Side-chain recognition between a minibinder and a Paenibacillus N-acetyltransferase

The starting design was a helical minibinder of 63 residues that lay with its first and third helices against an N-acetyltransferase from Paenibacillus. The structures and binding effects described here, however reasonable they look, were computed and not measured.

Target sequence: MIRKRIPAKDDRILVRLTEKELLPYTRMTVPEANVNLSEMKKRFKLGETFVVDEGSSAAGFVSVQVSDDSLFVDMLAVDSRFQGRGLGTSLMEHAERYGRKLKCRASRLYVDSVNEKAISFYLSKGYTIKSYVPQLRIHLMEKGL

Starting binder: SEEVRELKKEFVEIGIRYLGMDPEEAEEHWDKVAEKYPDDPNLRDKAMNYFIDWKIREIKGYN

Structure prediction before any mutation:
Amino acid sequence: MIRKRIPAKDDRILVRLTEKELLPYTRMTVPEANVNLSEMKKRFKLGETFVVDEGSSAAGFVSVQVSDDSLFVDMLAVDSRFQGRGLGTSLMEHAERYGRKLKCRASRLYVDSVNEKAISFYLSKGYTIKSYVPQLRIHLMEKGL
Amino acid sequence: SEEVRELKKEFVEIGIRYLGMDPEEAEEHWDKVAEKYPDDPNLRDKAMNYFIDWKIREIKGYN
């Protein structure tokens, strides 16, 4: 079910998921924010990306980066058509297992403060709010691994 | 100073992890902020506002 990203197969789908599920929140603070394939490929190269399929195509993904002993969850998106099936949970569990294998002691992420659904999701996974950046309206959330 | 070093770390982390900058780009932006506001007691607010003024077209993960 969860597999590594295959650039040629997945990247255009992952760009579309990002545009649909994540970009609207970013644009509330950064109105000129866009996503394109070239920029996303650069971002994926900073770490590892895992994909969950429904049928023959990606239904969601989690992109992570590791620095020092921290796992950083860069992006998590699930196609709205497939939400409510535990796909986000499965992706996060896979990402955390990956971080533990690399000896990470904590998992960290930034989330828009207005994204109540995502904040509730991360709280339910054991993350806590560690700080707030008012200018960008984002929370830093963290979980011990 | 120690406060400025910690702020640089936070700034660079946000630039990379929230805004999708590569590490060299994030460092260059920090250098611009630090040069523009030397010894400013409101440096943190100035640095975070810098990201708002920066026109970026990259997506950030919020889940």

The binder's first helix rested on the target's strands. Its Ile14, Arg17 and Tyr18 gathered around target Tyr110, while its Glu13 formed a hydrogen bond with that tyrosine and a salt bridge with target Arg108. From the third helix, Met48, Phe51 and Ile52 covered a patch made of target Val133, Gln135 and Leu136, and binder Asp45 hydrogen-bonded to the glutamine. Each mutant was made from the incumbent, the best design at the time, and compared with it.

The mutation N49E, in the third helix, left predicted affinity about the same. Asparagine and glutamate both only grazed target Gln135, so the added charge apparently had little to act on. The starting design remained the incumbent.

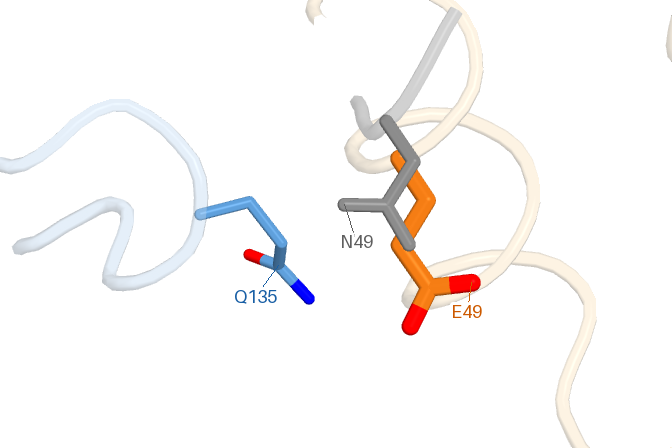
N49E beside target Gln135, with the old side chain in gray, the new one in orange and the target in blue. These views use one predicted model apiece and draw its polar contacts as dashes; the discussion ignores those that don't recur across predictions.

The double mutant I52N and Y62F was a comparable predicted binder and was set aside. Binder Ile52 had rested against target Gln135 and Leu136, whereas Asn52, in a shifted pose, hydrogen-bonded to the backbone of Gln135. In the binder's terminal loop, Phe62 leaned on target Arg43, where the tyrosine had lacked a stable partner. The two effects could not be separated.

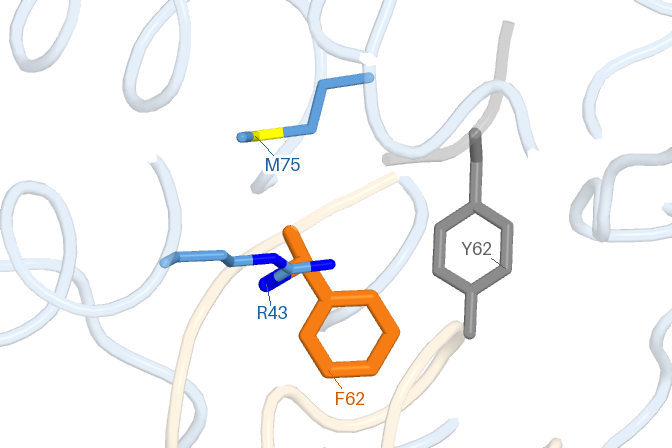
Y62F with target Arg43 and Met75, the old binder superimposed on the new pose.

K60Q, in the terminal loop, made no appreciable difference to predicted binding. Neither side chain held on to the target, yet the pose moved. Binder Lys9 gained a salt bridge to target Asp68, and binder Ile14 met target Ile138. Meanwhile binder Arg17 and Tyr18 left target Tyr110, and binder Asp45 lost its hydrogen bond. These gains and losses may have cancelled, and the mutation was not kept.

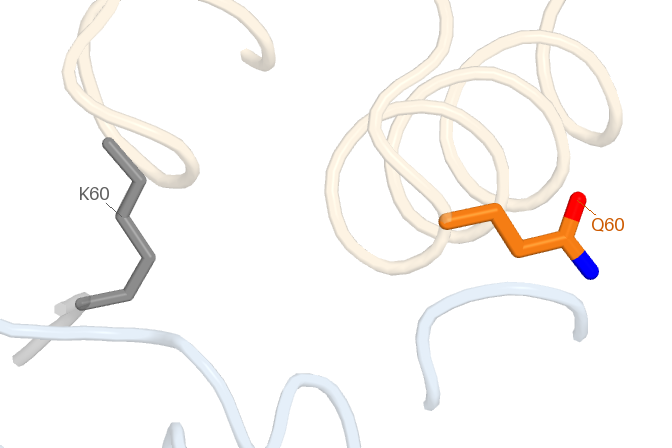
K60Q, with the old binder superimposed on the new pose and no target residue near enough to draw.

With I59L, predicted affinity was essentially unchanged. In the binder's terminal loop, isoleucine had brushed target Asn34, while leucine settled against target Glu32 and Ala33. Moving the branch point of the side chain gave closer contact with this target loop, but did not displace the incumbent.

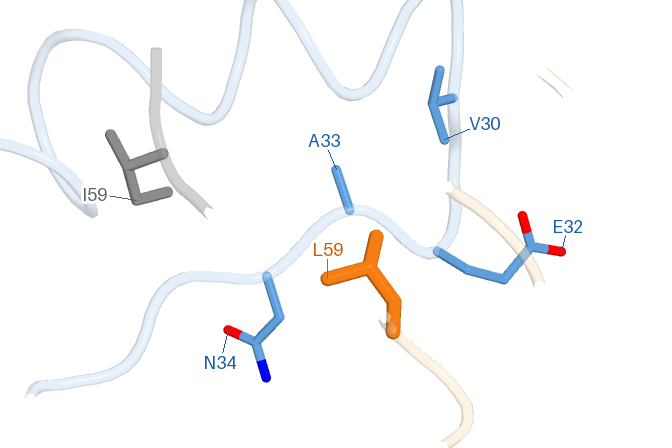
I59L with target Val30, Glu32, Ala33 and Asn34, the old binder superimposed on the new pose.

Together, R17G and K60R were predicted neither to strengthen nor to weaken binding. Binder Arg17 had hydrogen-bonded to target Gln65 and lain against it, Phe72 and Tyr110. In the altered pose, the backbone of Gly17 bonded to target Arg43, binder Glu13 lost its hydrogen bond to target Tyr110, and binder Arg60 only just reached target Glu32. The pair was not carried forward.

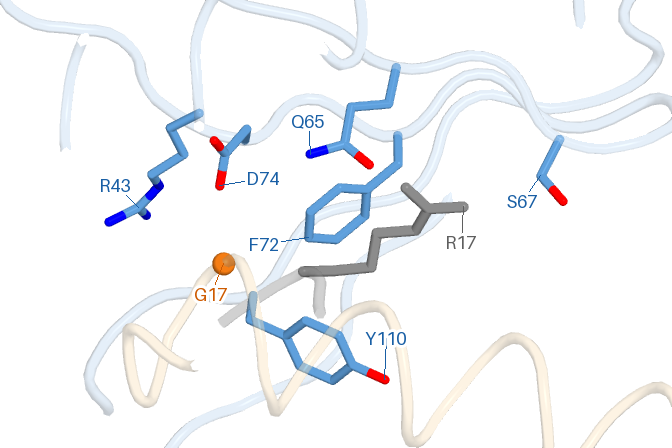
R17G with target Arg43, Gln65, Ser67, Phe72, Asp74 and Tyr110.

The R57T mutant was about level with the incumbent in predicted affinity and was not retained. This third-helix position made no lasting contact with the target as either arginine or threonine, which probably explained its tolerance of a shorter, uncharged side chain.

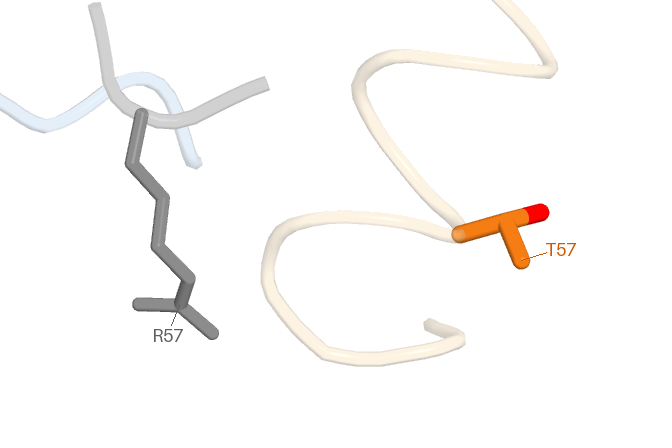
R57T, with the old binder superimposed on the new pose and no target residue within drawing range.

One residue along, E58H was predicted to weaken binding. Binder Glu58 had sat close to target Glu39, so removing its charge might have been expected to relieve repulsion. The mutant could not be placed reliably on the target, however, and the contacts did not explain the loss. Glutamate stayed.

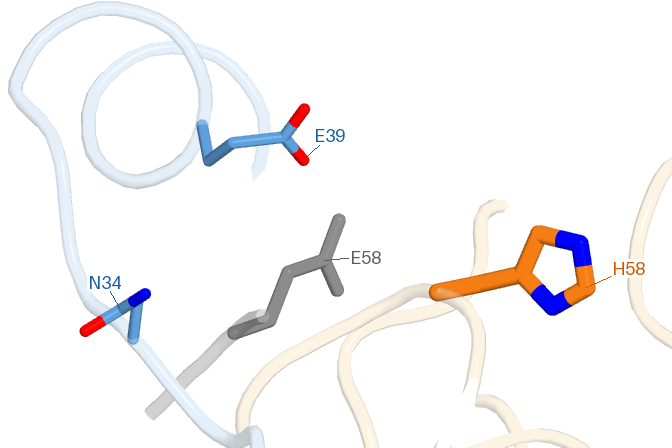
E58H with target Asn34 and Glu39, the mutant superimposed on the earlier design's pose.

I14F, in the first helix, gave a poorer predicted binder and was discarded. Binder Ile14 had fitted against target Tyr110, and no dependable arrangement of the complex emerged with phenylalanine. Both residues are hydrophobic, so the larger, rigid ring may simply have been a poor shape for the space.

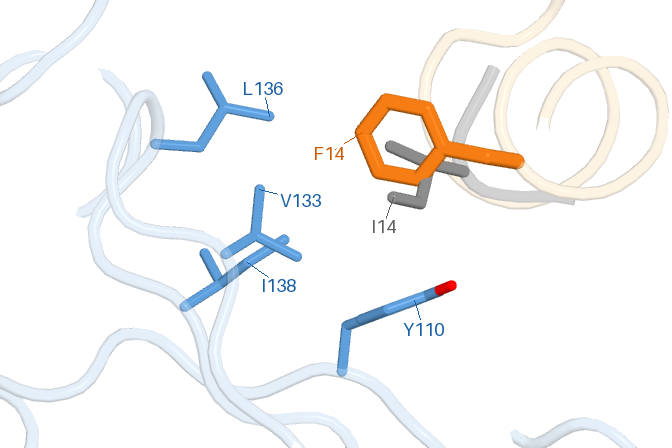
I14F with target Tyr110, Val133, Leu136 and Ile138.

For the charge reversal R44E, predicted affinity was lower. Arg44, on the binder's third helix, had skimmed target Tyr132, Val133 and Pro134, and the mutant's placement was uncertain. An acid may have been unwelcome at this edge, although such light contacts offered no firm explanation. The starting design remained the incumbent.

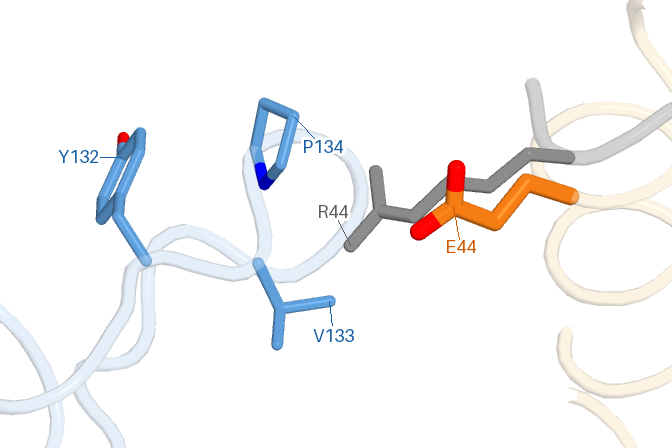
R44E with target Tyr132, Val133 and Pro134.

R17G on its own was predicted to strengthen binding, and this mutant became the incumbent. The arginine's hydrogen bond to target Gln65 and its packing were lost, and the binder shifted, leaving Gly17 in light contact with target Phe72, Val73, Asp74 and Tyr110. Removing a bulky side chain plausibly let the first helix seat better on the strands. The earlier pairing with K60R had shown no such gain, suggesting that the second mutation had offset it.

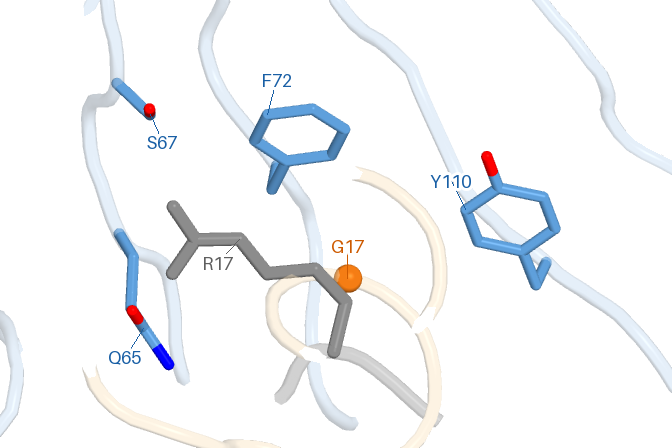
R17G with target Gln65, Ser67, Phe72 and Tyr110.

On this new background, F51M lowered predicted affinity and was dropped. Binder Phe51 had rested on target Leu136, whereas methionine found no consistent contact. Binder Tyr18 now met that leucine, evidently without making up the difference. The flexible, unbranched methionine may have presented a less well-defined surface than the ring.

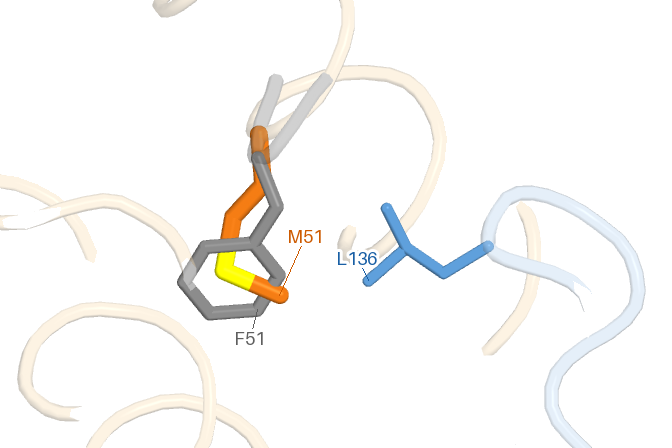
F51M with target Leu136.

The L19D mutant was a far poorer predicted binder. Leu19, in the loop after the binder's first helix, had made only glancing contact with target Arg43. Aspartate might in principle have paired with that arginine, but the complex had no trustworthy pose. So slight a contact could not account for so large a loss, and the leucine, which was retained, may instead have supported the binder's own fold.

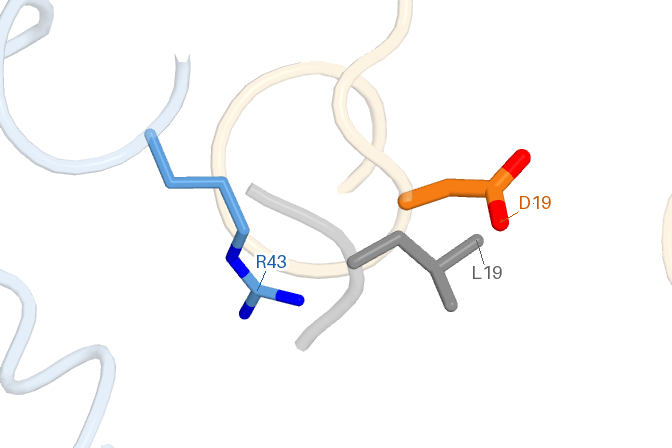
L19D with target Arg43.

P23K, in the second helix, raised predicted affinity and joined R17G in the incumbent. Proline had had no regular partner on the target, but lysine formed a salt bridge with target Asp68. The backbone of binder Met21 also gained a hydrogen bond to target Gln65. A long, positive side chain suited this acidic loop residue, and releasing the proline's backbone constraint may have helped as well.

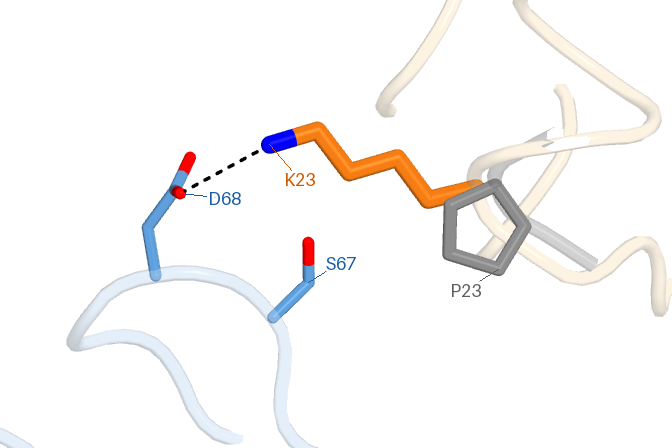
P23K with target Ser67 and Asp68.

I52R was predicted to strengthen binding greatly and was carried forward. Binder Ile52 had touched both target Gln135 and Leu136, while arginine lay against Gln135 alone. A turn further along the helix, binder Lys55 gained a hydrogen bond to target Thr29. Arginine's long stem and polar tip may have suited the glutamine better than a purely hydrophobic group did. Polarity alone seemed insufficient, since the shorter asparagine had brought no gain when paired with Y62F, but the contacts only partly explained the size of the effect.

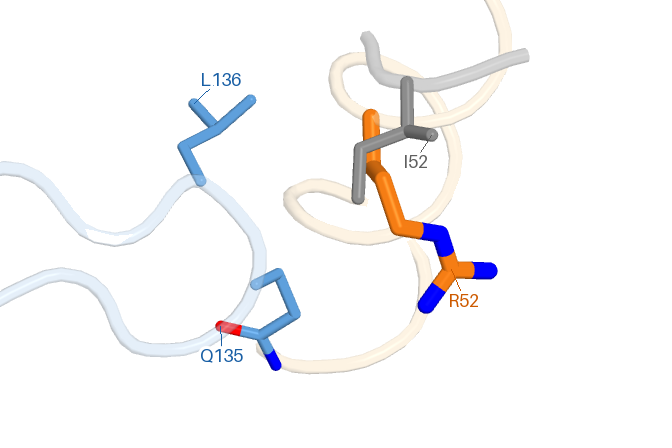
I52R with target Gln135 and Leu136.

Predicted affinity held roughly steady with F51L, and the incumbent stood. By this stage binder Phe51 only brushed target Leu136, and leucine did the same, although binder Tyr18 lost its contact with that residue. An aromatic ring thus appeared dispensable. Branched leucine may have filled the position better than methionine, though the two were tried on different backgrounds.

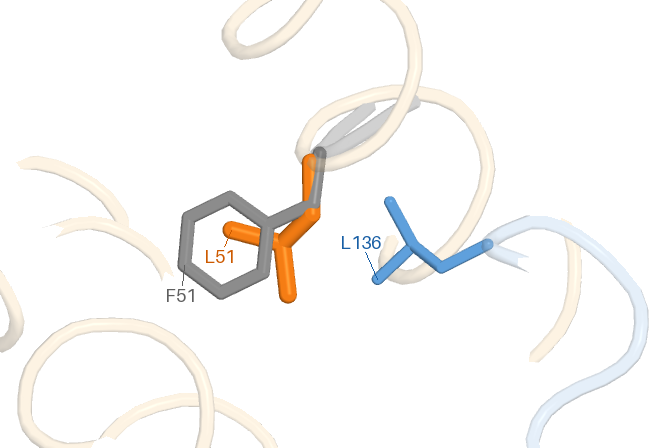
F51L with target Leu136.

R44Y yielded a similar predicted binder and was not adopted. Binder Arg44 no longer had a persistent contact, and tyrosine merely skirted target Tyr132, Val133 and Gln135. Set beside R44E, this suggested that losing the positive charge mattered less than introducing a negative one.

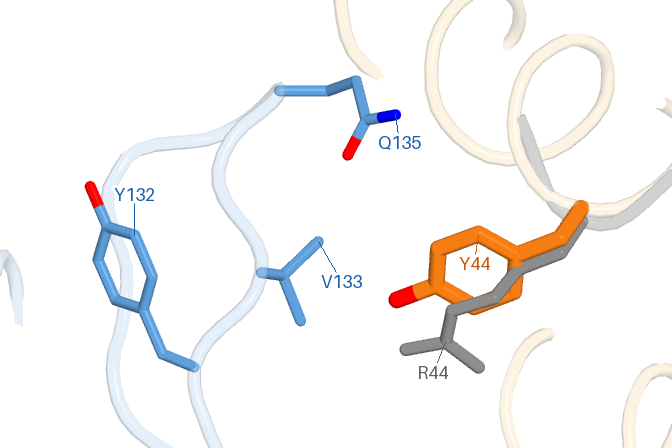
R44Y with target Tyr132, Val133 and Gln135.

Combining E13S with F51L produced a better predicted binder, and both mutations entered the incumbent. Binder Glu13 had lain against target Phe72 and formed a salt bridge with target Arg108. Serine kept the Phe72 contact and traded the salt bridge for a hydrogen bond to target Tyr110, while binder Leu51 stayed at the fringe of target Leu136. Because F51L alone had been neutral on the same background, the gain pointed to E13S. A short hydroxyl side chain perhaps fitted this close approach to the strands better than a long acid.

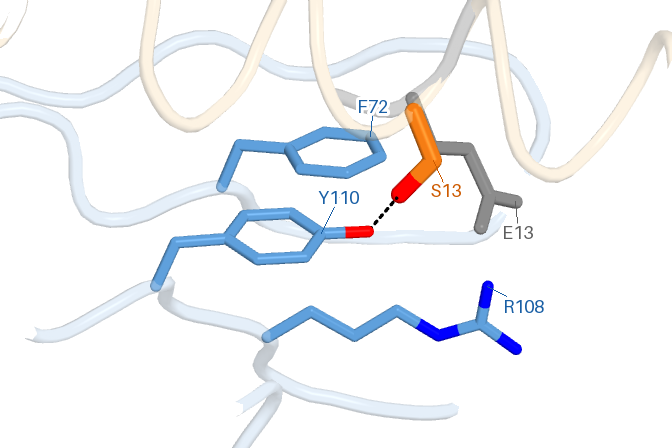
E13S with target Phe72, Arg108 and Tyr110.

Y62Q had little effect on predicted binding and was not kept. In the incumbent, binder Tyr62 nestled among target Thr18, Leu22, Val35, Arg43 and Met75. Glutamine instead lay against target Glu39 and hydrogen-bonded through its backbone to target Asn36. Binder Lys60 came to rest on target Glu32, binder Asn63 bonded to that residue's backbone, and binder Glu58 approached the like charge of target Glu39. The rearranged loop may have recovered roughly what was lost with the ring.

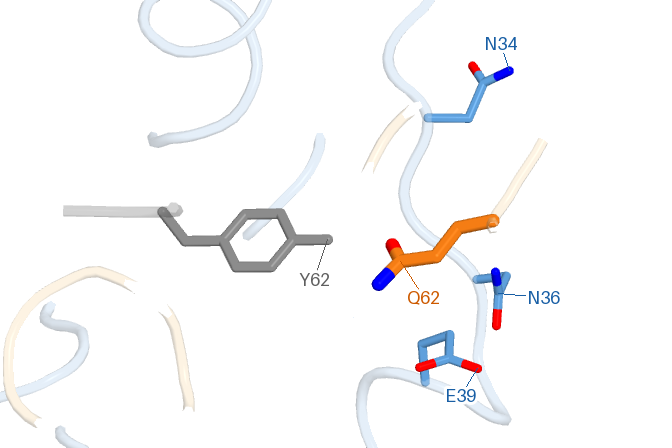
Y62Q with target Asn34, Asn36 and Glu39, the old binder superimposed on the new pose.

The best design overall carried E13S, R17G, P23K, F51L and I52R. Its predicted affinity was far higher than that of the starting design, and its interface was modelled with confidence.

Final binder: SEEVRELKKEFVSIGIGYLGMDKEEAEEHWDKVAEKYPDDPNLRDKAMNYLRDWKIREIKGYN

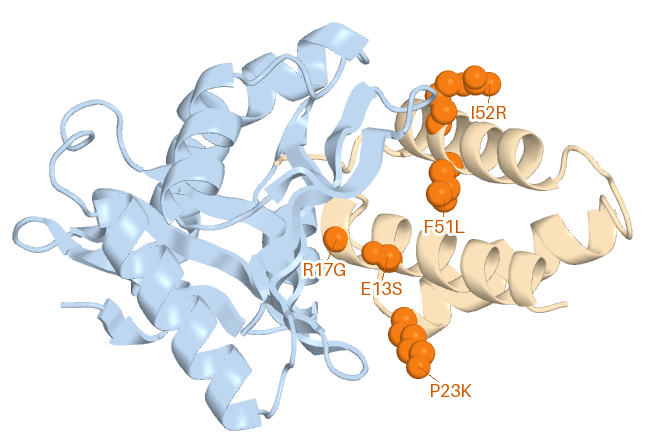
The final complex, with the target in pale blue, the binder in pale orange and the side chains that differ from the start as orange spheres.

Against the target's strands, the predictions favored small binder residues beside well-fitted hydrophobic ones. Serine at binder position 13 supplied a hydrogen bond to target Tyr110, and glycine at 17 appeared to make room. Binder Ile14 covered target Tyr110 and Val133, and binder Ile16 met target Gln65 and Phe72. Binder Tyr18 lay against target Tyr110, Leu136 and Ile138 while hydrogen-bonding to target Asp112.

Around that center, the predictions favored long, basic side chains on the binder: Lys23 opposite target Asp68 and especially Arg52 along target Gln135, which binder Asp45 and Met48 also engaged. Binder Lys55 reached target Thr29, and position 51 accepted phenylalanine or leucine. The binder's terminal loop spread over a further surface, including a salt bridge from Lys60 to target Glu39, but none of the single mutations tried in that loop appreciably changed predicted affinity.

The binder changes to avoid were phenylalanine at 14, glutamate at 44, methionine at 51, histidine at 58 and, above all, aspartate in place of Leu19. An existing hydrogen bond or salt bridge was not in itself a reason to keep a side chain, since predicted binding to this target improved when the long, charged residues at binder positions 13 and 17 gave way to small ones.